# Substitutions in a minibinder against aminopeptidase YpdF

The target is aminopeptidase YpdF from Terriglobia, possibly a single domain of the enzyme.

Target sequence: MTRTVFVGRAAPRWKKAYNAVLEAQLAAISTVRHGVRADKPDLAARKVLKSFGLDKAFTHSTGHGLGLEIHEPPRLGRKENTTLQAGMVVTIEPGIYIEAEGGIRIEDTVLVTANGCEILTPTSKTLTII

Starting minibinder: QPPIHAAKNDDGGAIIIFDADDPGEDPDEVIERLRALYRYLLEDVGLSEERAARAISTFADRFGLDLGIEIYFDENGTLQWRPADEQ

This is the structural model for those sequences.
Amino acid sequence: MTRTVFVGRAAPRWKKAYNAVLEAQLAAISTVRHGVRADKPDLAARKVLKSFGLDKAFTHSTGHGLGLEIHEPPRLGRKENTTLQAGMVVTIEPGIYIEAEGGIRIEDTVLVTANGCEILTPTSKTLTII
Amino acid sequence: QPPIHAAKNDDGGAIIIFDADDPGEDPDEVIERLRALYRYLLEDVGLSEERAARAISTFADRFGLDLGIEIYFDENGTLQWRPADEQ
Repeated sequence: MTRTVFVGRAAPRWKKAYNAVLEAQLAAISTVRHGVRADKPDLAARKVLKSFGLDKAFTHSTGHGLGLEIHEPPRLGRKENTTLQAGMVVTIEPGIYIEAEGGIRIEDTVLVTANGCEILTPTSKTLTII
Repeated sequence: QPPIHAAKNDDGGAIIIFDADDPGEDPDEVIERLRALYRYLLEDVGLSEERAARAISTFADRFGLDLGIEIYFDENGTLQWRPADEQ
């Protein structure tokens, strides 16, 4: 699980970036169900970030499986042909990074189900300034 | 790899990316990350002890809910954890 928070203030450009990453993360989650290709959550997240002009700042895959092995499949990234199956546990973690300025990443762990997924990390994702 | 990614922004604040490993999350490791964040807020961001402690308590309550633990400052001002009561 990853959360991004602001301390003190959040500049308008960073609030927009936060909302873009959150929208991307929610779009990716919305694709997750049994029978969906593992590249689909990644495509959904990248499409949202592209609409905000932030796609080039997203430098990793949207997620991966969790299990007993290091680097558990499936990888949720470009050109992945593996199909998600109910009972799989995966991360959904889009992020953007701007060198020398900072970044935003929002990550949940989800359980794949027949008709969707269950969020295992229900901590609030609301933009927060502490 | 640092458990916290942080950057000061132009407005005198900071952006904090806080990672908690999901499978097998160890409360002792979470506490060490929160202690490091507290130090960062004091030393690098320059918050007062009162403001840093308030920010840490807010952040800690969020992670405690996910882990089923309560996070608190002990008598010495050190962050600790204990099992949360069921609600």

Every structure and every judgement of binding below comes from computational prediction, and none from measurement.

## The binder's second strand and its surroundings

Versus the starting design, which is the first incumbent, I16Y/A20R is predicted to bind worse. Both substitutions put larger, more polar side chains on the binder's second strand. Neither design can be placed on the target with confidence, so no contacts account for the difference.

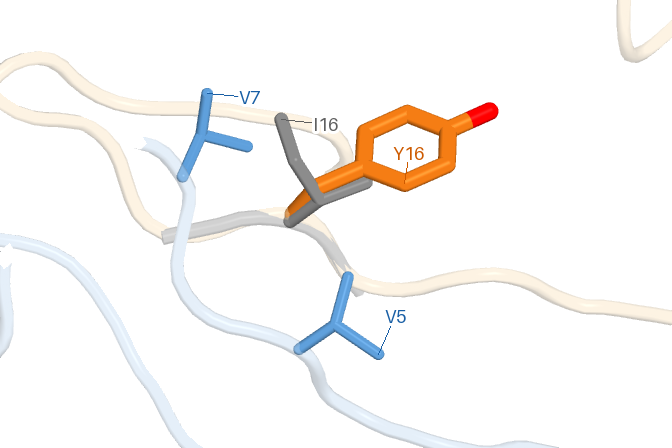
I16Y beside target Val5 and Val7, with the old side chain in gray, the new one in orange and the target's residues in blue. The close-ups each come from a single predicted structure, whose polar contacts are dashed; some don't hold up in repeat predictions, and the text doesn't count them.

For D11E/A14M/A20K/F63L, predicted binding to the target is lower. This mutant lengthens an acidic loop residue, replaces two small alanines of the second strand with long side chains and removes an aromatic ring from the second helix. Its position remains uncertain, and the loss cannot be assigned to any one substitution.

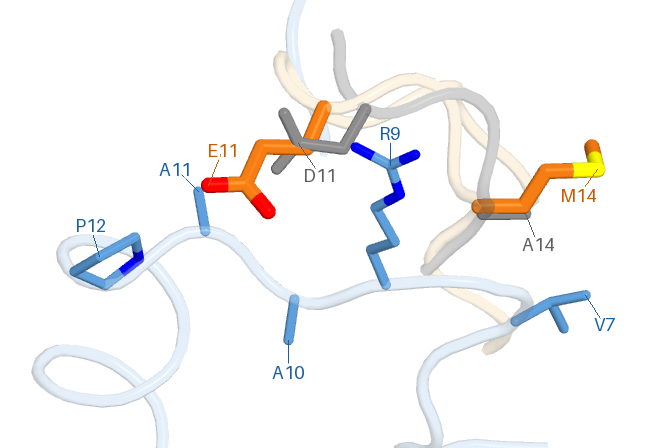
A14M and D11E near target Val7, Arg9, Ala10, Ala11 and Pro12.

Expected affinity after D11E/I15V/F18S/A55P stands below that of the incumbent. The second strand loses hydrophobic bulk, and the second helix receives a proline, which cannot donate a helical hydrogen bond. Either could be costly, but there is no reliable complex in which to check.

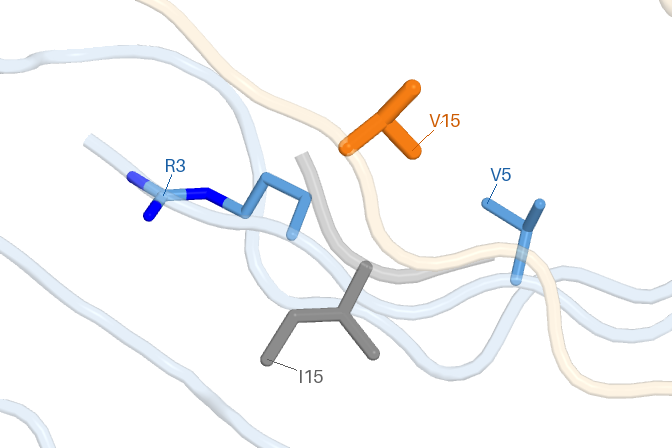
I15V with target Arg3 and Val5, the old binder laid onto the new pose.

The prediction for I16F is a probable loss in affinity. An aromatic ring replaces a β-branched side chain well suited to a strand, and the binder still finds no dependable placement. The starting design remains the incumbent.

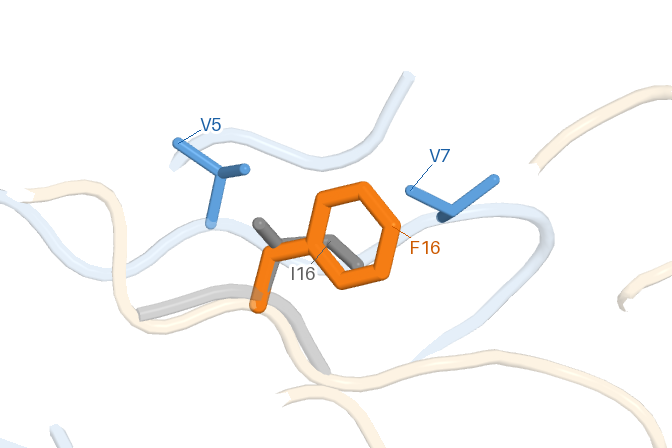
I16F beside target Val5 and Val7.

The modelled consequence of I16F/P23I is preserved binding. Since I16F alone fares worse, replacing the binder's loop proline may offset the ring, although that inference is weak while the binding mode is unresolved. The mutant is not retained.

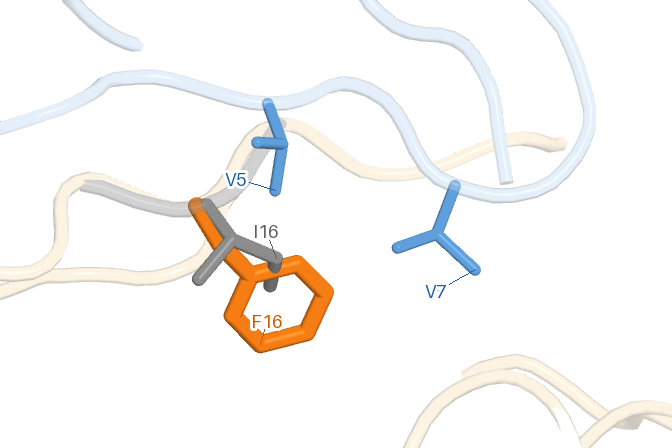
I16F, from the I16F/P23I mutant, with target Val5 and Val7.

In the I15W/I17W mutant, predicted recognition of the target is poorer than in the incumbent. Alternate residues of a strand point the same way, so both bulky indoles should share one face of the binder's sheet. Crowding is conceivable, but the model is too uncertain to show it.

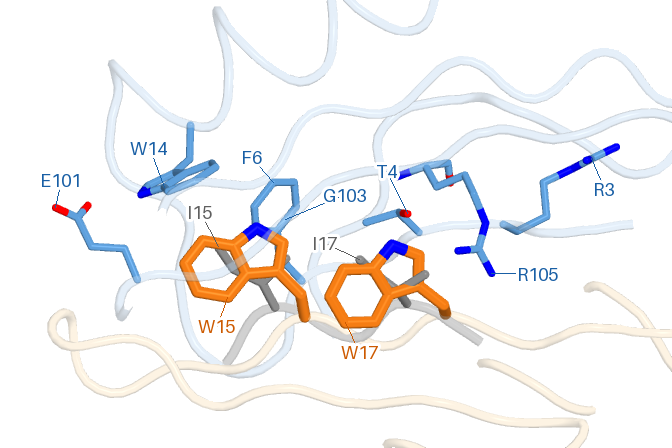
I15W and I17W among target Arg3, Thr4, Phe6, Trp14, Glu101, Gly103 and Arg105.

Versus the incumbent, I16T/I17H/F18Q/R62E is computed to bind worse. Three consecutive hydrophobic residues of the second strand become polar, and a charge on the second helix is reversed. No trustworthy interface emerges to explain the result.

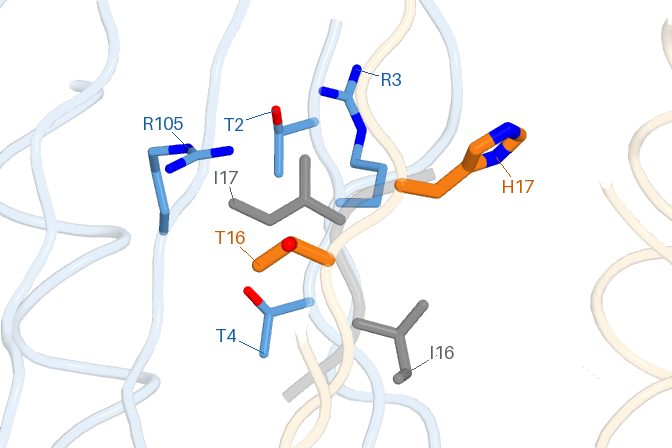
I17H and I16T with target Thr2, Arg3, Thr4 and Arg105, the old binder laid onto the new pose.

For I16V, predicted binding to the target is about steady. The model does, however, now resolve a hydrogen bond between the backbones of binder Val16 and target Val5, suggesting that the second strand can pair with the target's N-terminal strand. With no overall gain, the starting design stays.

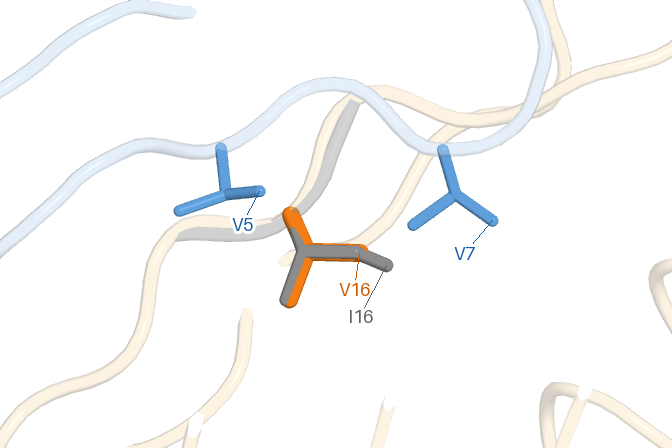
I16V next to target Val5 and Val7.

Predicted affinity after A20I/L47F stands far above that of the incumbent. Where the starting design has no settled placement, binder Ile20 now forms a backbone hydrogen bond with target Met1 and packs against that residue. Phe47, in the loop between the binder's helices, rests on target Val7, while binder Ile16 pairs with Val5 and touches both valines.

Isoleucine favors a strand conformation and offers methionine more nonpolar surface than alanine does, and phenylalanine provides a broad cover for valine. Together they plausibly secure both ends of the target strand, though their separate contributions are unknown. This mutant becomes the incumbent.

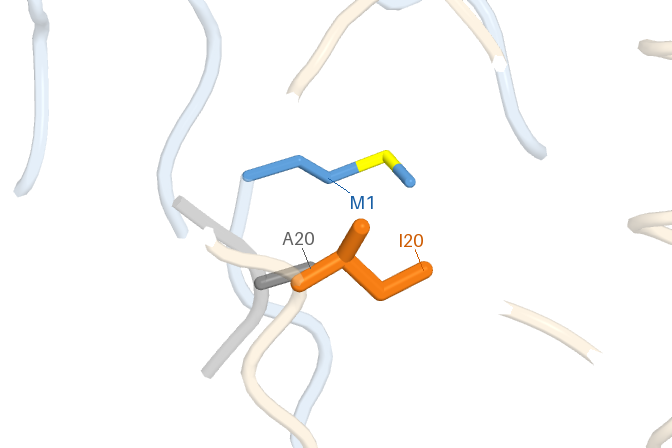
A20I beside target Met1.

On this background, the prediction for I16V is a probable gain in affinity. Binder Val16 keeps the backbone hydrogen bond and packing with target Val5 but gives up isoleucine's contact with Val7, while binder Asp11 comes to lie against target Arg9. The shorter side chain may let the strands settle together more easily now that Phe47 covers Val7. That would fit both the earlier neutral result for valine and the lack of benefit from aromatic rings here. Val16 is carried forward.

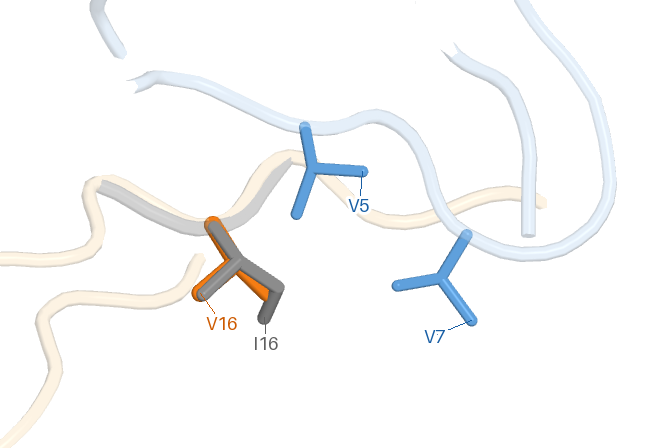
I16V with target Val5 and Val7, in the A20I/L47F background.

## The first strand and the target's Glu101–Arg105 segment

The predicted consequence of A7W/N9T is weakened binding. On the binder's first strand, Ala7 only grazes target Glu101 and Gly102, whereas Trp7 packs along Glu101, Gly102 and Gly103. Thr9 loses the faint contact that Asn9 makes with target Trp14 and Glu101.

Elsewhere, binder Ile17 gains packing on target Thr4 and Ile104, and binder Phe63 on target Arg3. However, binder Ala14 and Val45 no longer pack on target Val7, nor binder Val16 on target Val5. Looser packing along the paired strands may outweigh the additions, and the mutant is set aside.

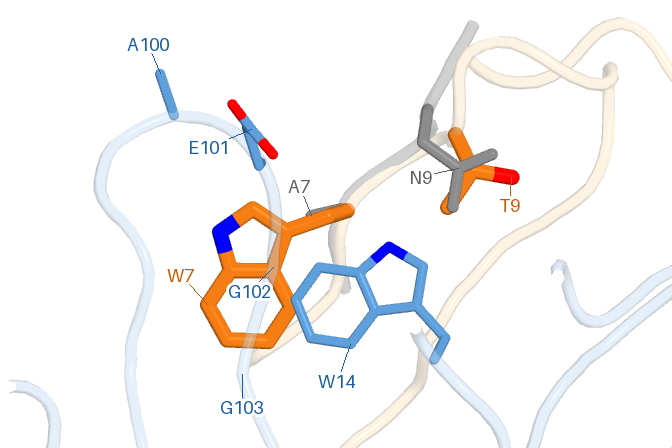
A7W and N9T near target Trp14, Ala100, Glu101, Gly102 and Gly103.

In the A7W/D19A/R62K/D66S mutant, modelled recognition of the target is improved over the incumbent. Binder Trp7 again lies along target Glu101 to Gly103, where the glycines leave backbone exposed for a flat ring. Its presence here suggests that N9T, alone or in combination, is the liability in the previous mutant.

On the second strand, Ala19 makes only glancing contacts. It gives up Asp19's hydrogen bond to target Thr2 and salt bridge with Arg105, but also removes a negative charge from beside target Glu107. On the second helix, Lys62 keeps the hydrogen bond to target Thr128 and packs there, abandoning arginine's contacts with Thr123, Ser124 and Thr126. Binder Ser66 preserves aspartate's packing on target Pro122 and Thr123, and its hydrogen bond to the latter, without the charge.

Binder Asp11 also gains a salt bridge with target Arg9, and binder Glu25 a hydrogen bond to Thr123, while binder Ile17 leaves target Gly103. Ring packing and relief of repulsion may both help, but neither is isolated. All four substitutions enter the incumbent.

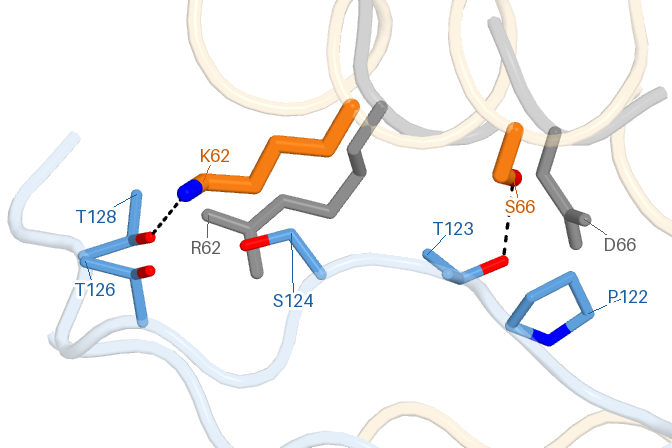
R62K and D66S with target Pro122, Thr123, Ser124, Thr126 and Thr128.

## The second helix, the strand edge and the target's termini

Versus the incumbent, F18L/F59M is predicted to bind worse. Binder Leu18 retains the backbone hydrogen bond with target Arg3, and Met59 on the second helix packs on target Val5 and Ile130 just as Phe59 does. Binder Ile17 and Phe63 gain packing, but the Asp11 salt bridge with target Arg9 disappears, as do the contacts of binder Ala14 with target Val7 and binder Glu25 with target Met1. A flexible methionine may brace the interface less well than a rigid ring, although the two substitutions are not separated here.

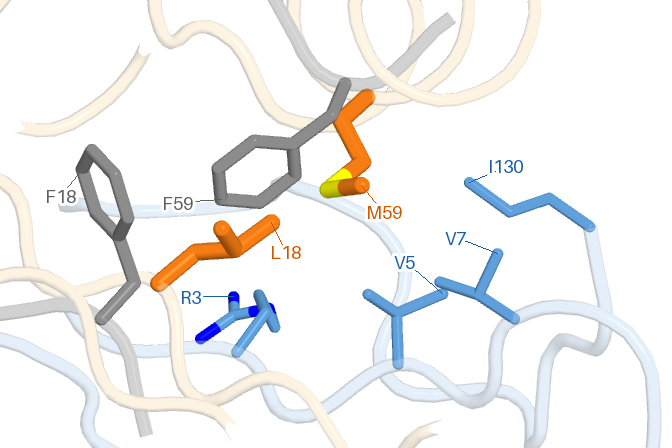
F59M and F18L with target Arg3, Val5, Val7 and Ile130, the old binder laid onto the new pose.

For F18L/A19D/D22A/E25A, computed binding to the target is lower. Binder Leu18 again holds its backbone pairing, and Asp19 recovers its bonds to target Thr2 and Arg105 together with its unfavorable proximity to Glu107. In the adjoining binder loop, Ala22 turns a marginal contact with target Met1 into packing and makes a backbone hydrogen bond to target Thr109.

Binder Ala25, however, loses glutamate's packing on target Met1 and Thr121 and its hydrogen bond to Thr123. Binder Ser66 also releases Pro122 and Thr123, and Val16 stops packing on target Val5, although Ile17 gains contacts. Losing hold around Thr123 and restoring the repulsion are both plausible costs. The incumbent stands.

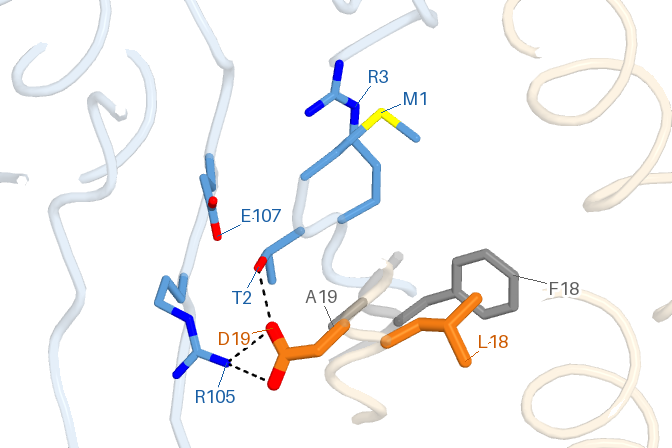
A19D and F18L near target Met1, Thr2, Arg3, Arg105 and Glu107.

Expected affinity after I15V/A19Q/R51Q/F63L stands far below that of the incumbent, and the binder can no longer be positioned reliably. In the incumbent, Ile15 packs on target Phe6 and Trp14, Arg51 hydrogen-bonds to the backbone of target Ile130, and Phe63 packs on target Met1 and Thr123. Shortening all three while enlarging the lightly engaged Ala19 may disturb several supports at once, but no single cause can be identified.

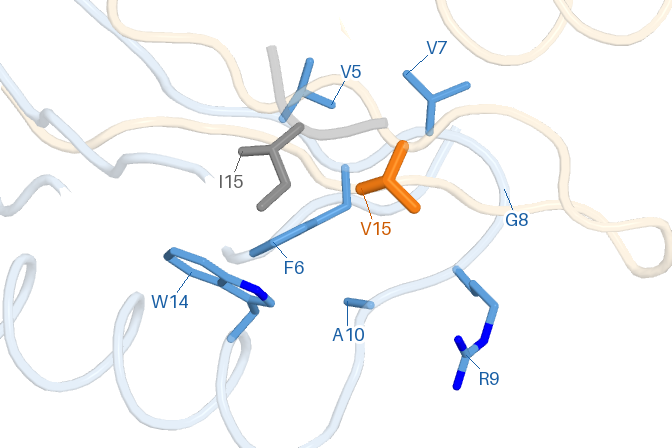
I15V near target Val5, Phe6, Val7, Arg9 and Trp14, the mutant laid onto the earlier design's pose.

The prediction for F63V is a probable loss in affinity. Binder Phe63 spans target Met1 and Thr123, whereas valine makes no lasting contact with the target. Binder Glu25 also loses its packing on Met1 and Thr121, and Val16 its packing on Val5, while Ile17 gains target Gly103 and Ile104. This single substitution suggests that position 63 needs the reach of a large side chain, consistent with the poor showing of both mutants containing F63L.

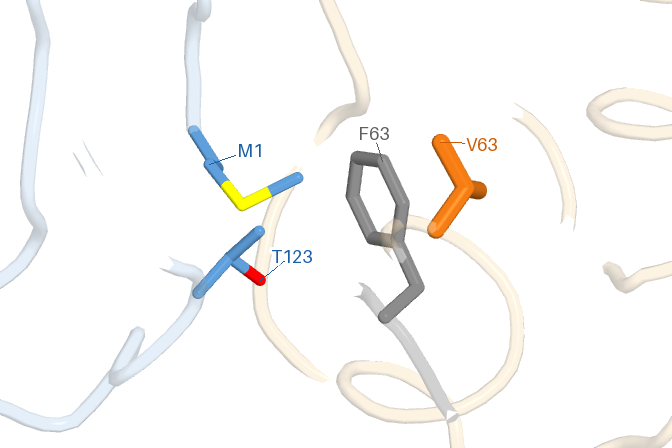
F63V with target Met1 and Thr123.

The modelled consequence of F18L/R35E is preserved binding. Binder Leu18 maintains the backbone hydrogen bond with target Arg3, and position 35 on the first helix has no stable target contact with either charge. New packing by binder Ile17 and Leu37 accompanies the loss of the Asp11 salt bridge, Val16's packing and Arg51's bond to target Ile130. Leucine thus appears tolerable at position 18, which points to the accompanying substitutions in the earlier F18L mutants. The incumbent is unchanged.

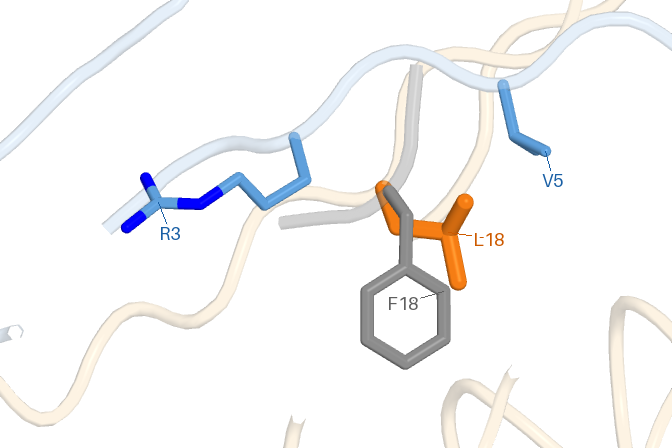
F18L beside target Arg3 and Val5.

## What the target wants from a binder

The best design carries A7W/I16V/D19A/A20I/L47F/R62K/D66S. It has a confidently modelled interface and is predicted to bind far better than the starting design.

Final sequence: QPPIHAWKNDDGGAIVIFAIDDPGEDPDEVIERLRALYRYLLEDVGFSEERAARAISTFADKFGLSLGIEIYFDENGTLQWRPADEQ

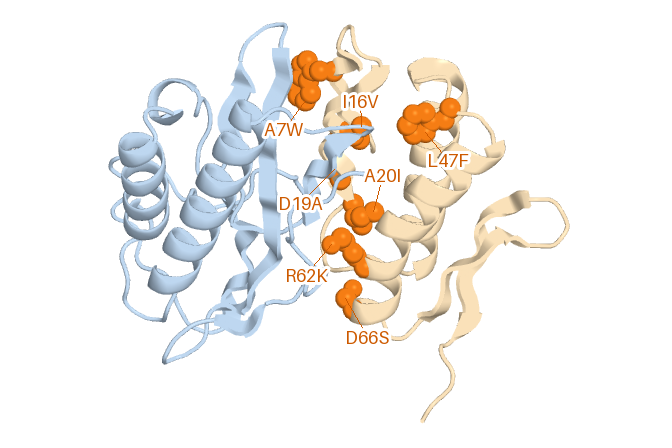
The final complex, with the target in pale blue, the binder in pale orange and the side chains that differ from the start as orange spheres.

The predictions favor a binder that extends the target's sheet, pairing the backbones of its positions 14, 16, 18 and 20 with target Val7, Val5, Arg3 and Met1. Position 16 does best with a compact valine, position 20 is well served by isoleucine, and position 18 appears to accept phenylalanine or leucine. On the strand's other face, binder Ile15 meets target Phe6 and Trp14, and Ile17 lies against Arg105.

Nonpolar side chains surround this pairing in the favored design. Binder Leu41, Val45 and Phe47 cover target Val7, Trp7 lies over the target's glycines at 102 and 103, and Ala55, Thr58 and Phe59 gather around target Ile130. A large ring at binder position 63, spanning target Met1 and Thr123, has direct support from a single substitution. Polar contacts complete the rim, linking binder Asp11 to Arg9, Glu25 and Ser66 to Thr123, Lys62 to Thr128, and Arg51 to the Ile130 backbone.

The predictions argue against shrinking Phe63 or placing an aromatic ring at position 16. More tentatively, because the evidence comes from combined substitutions, they discourage an acid at 19 near target Glu107, threonine at 9, methionine at 59, and shortening Ile15, Glu25 or Arg51.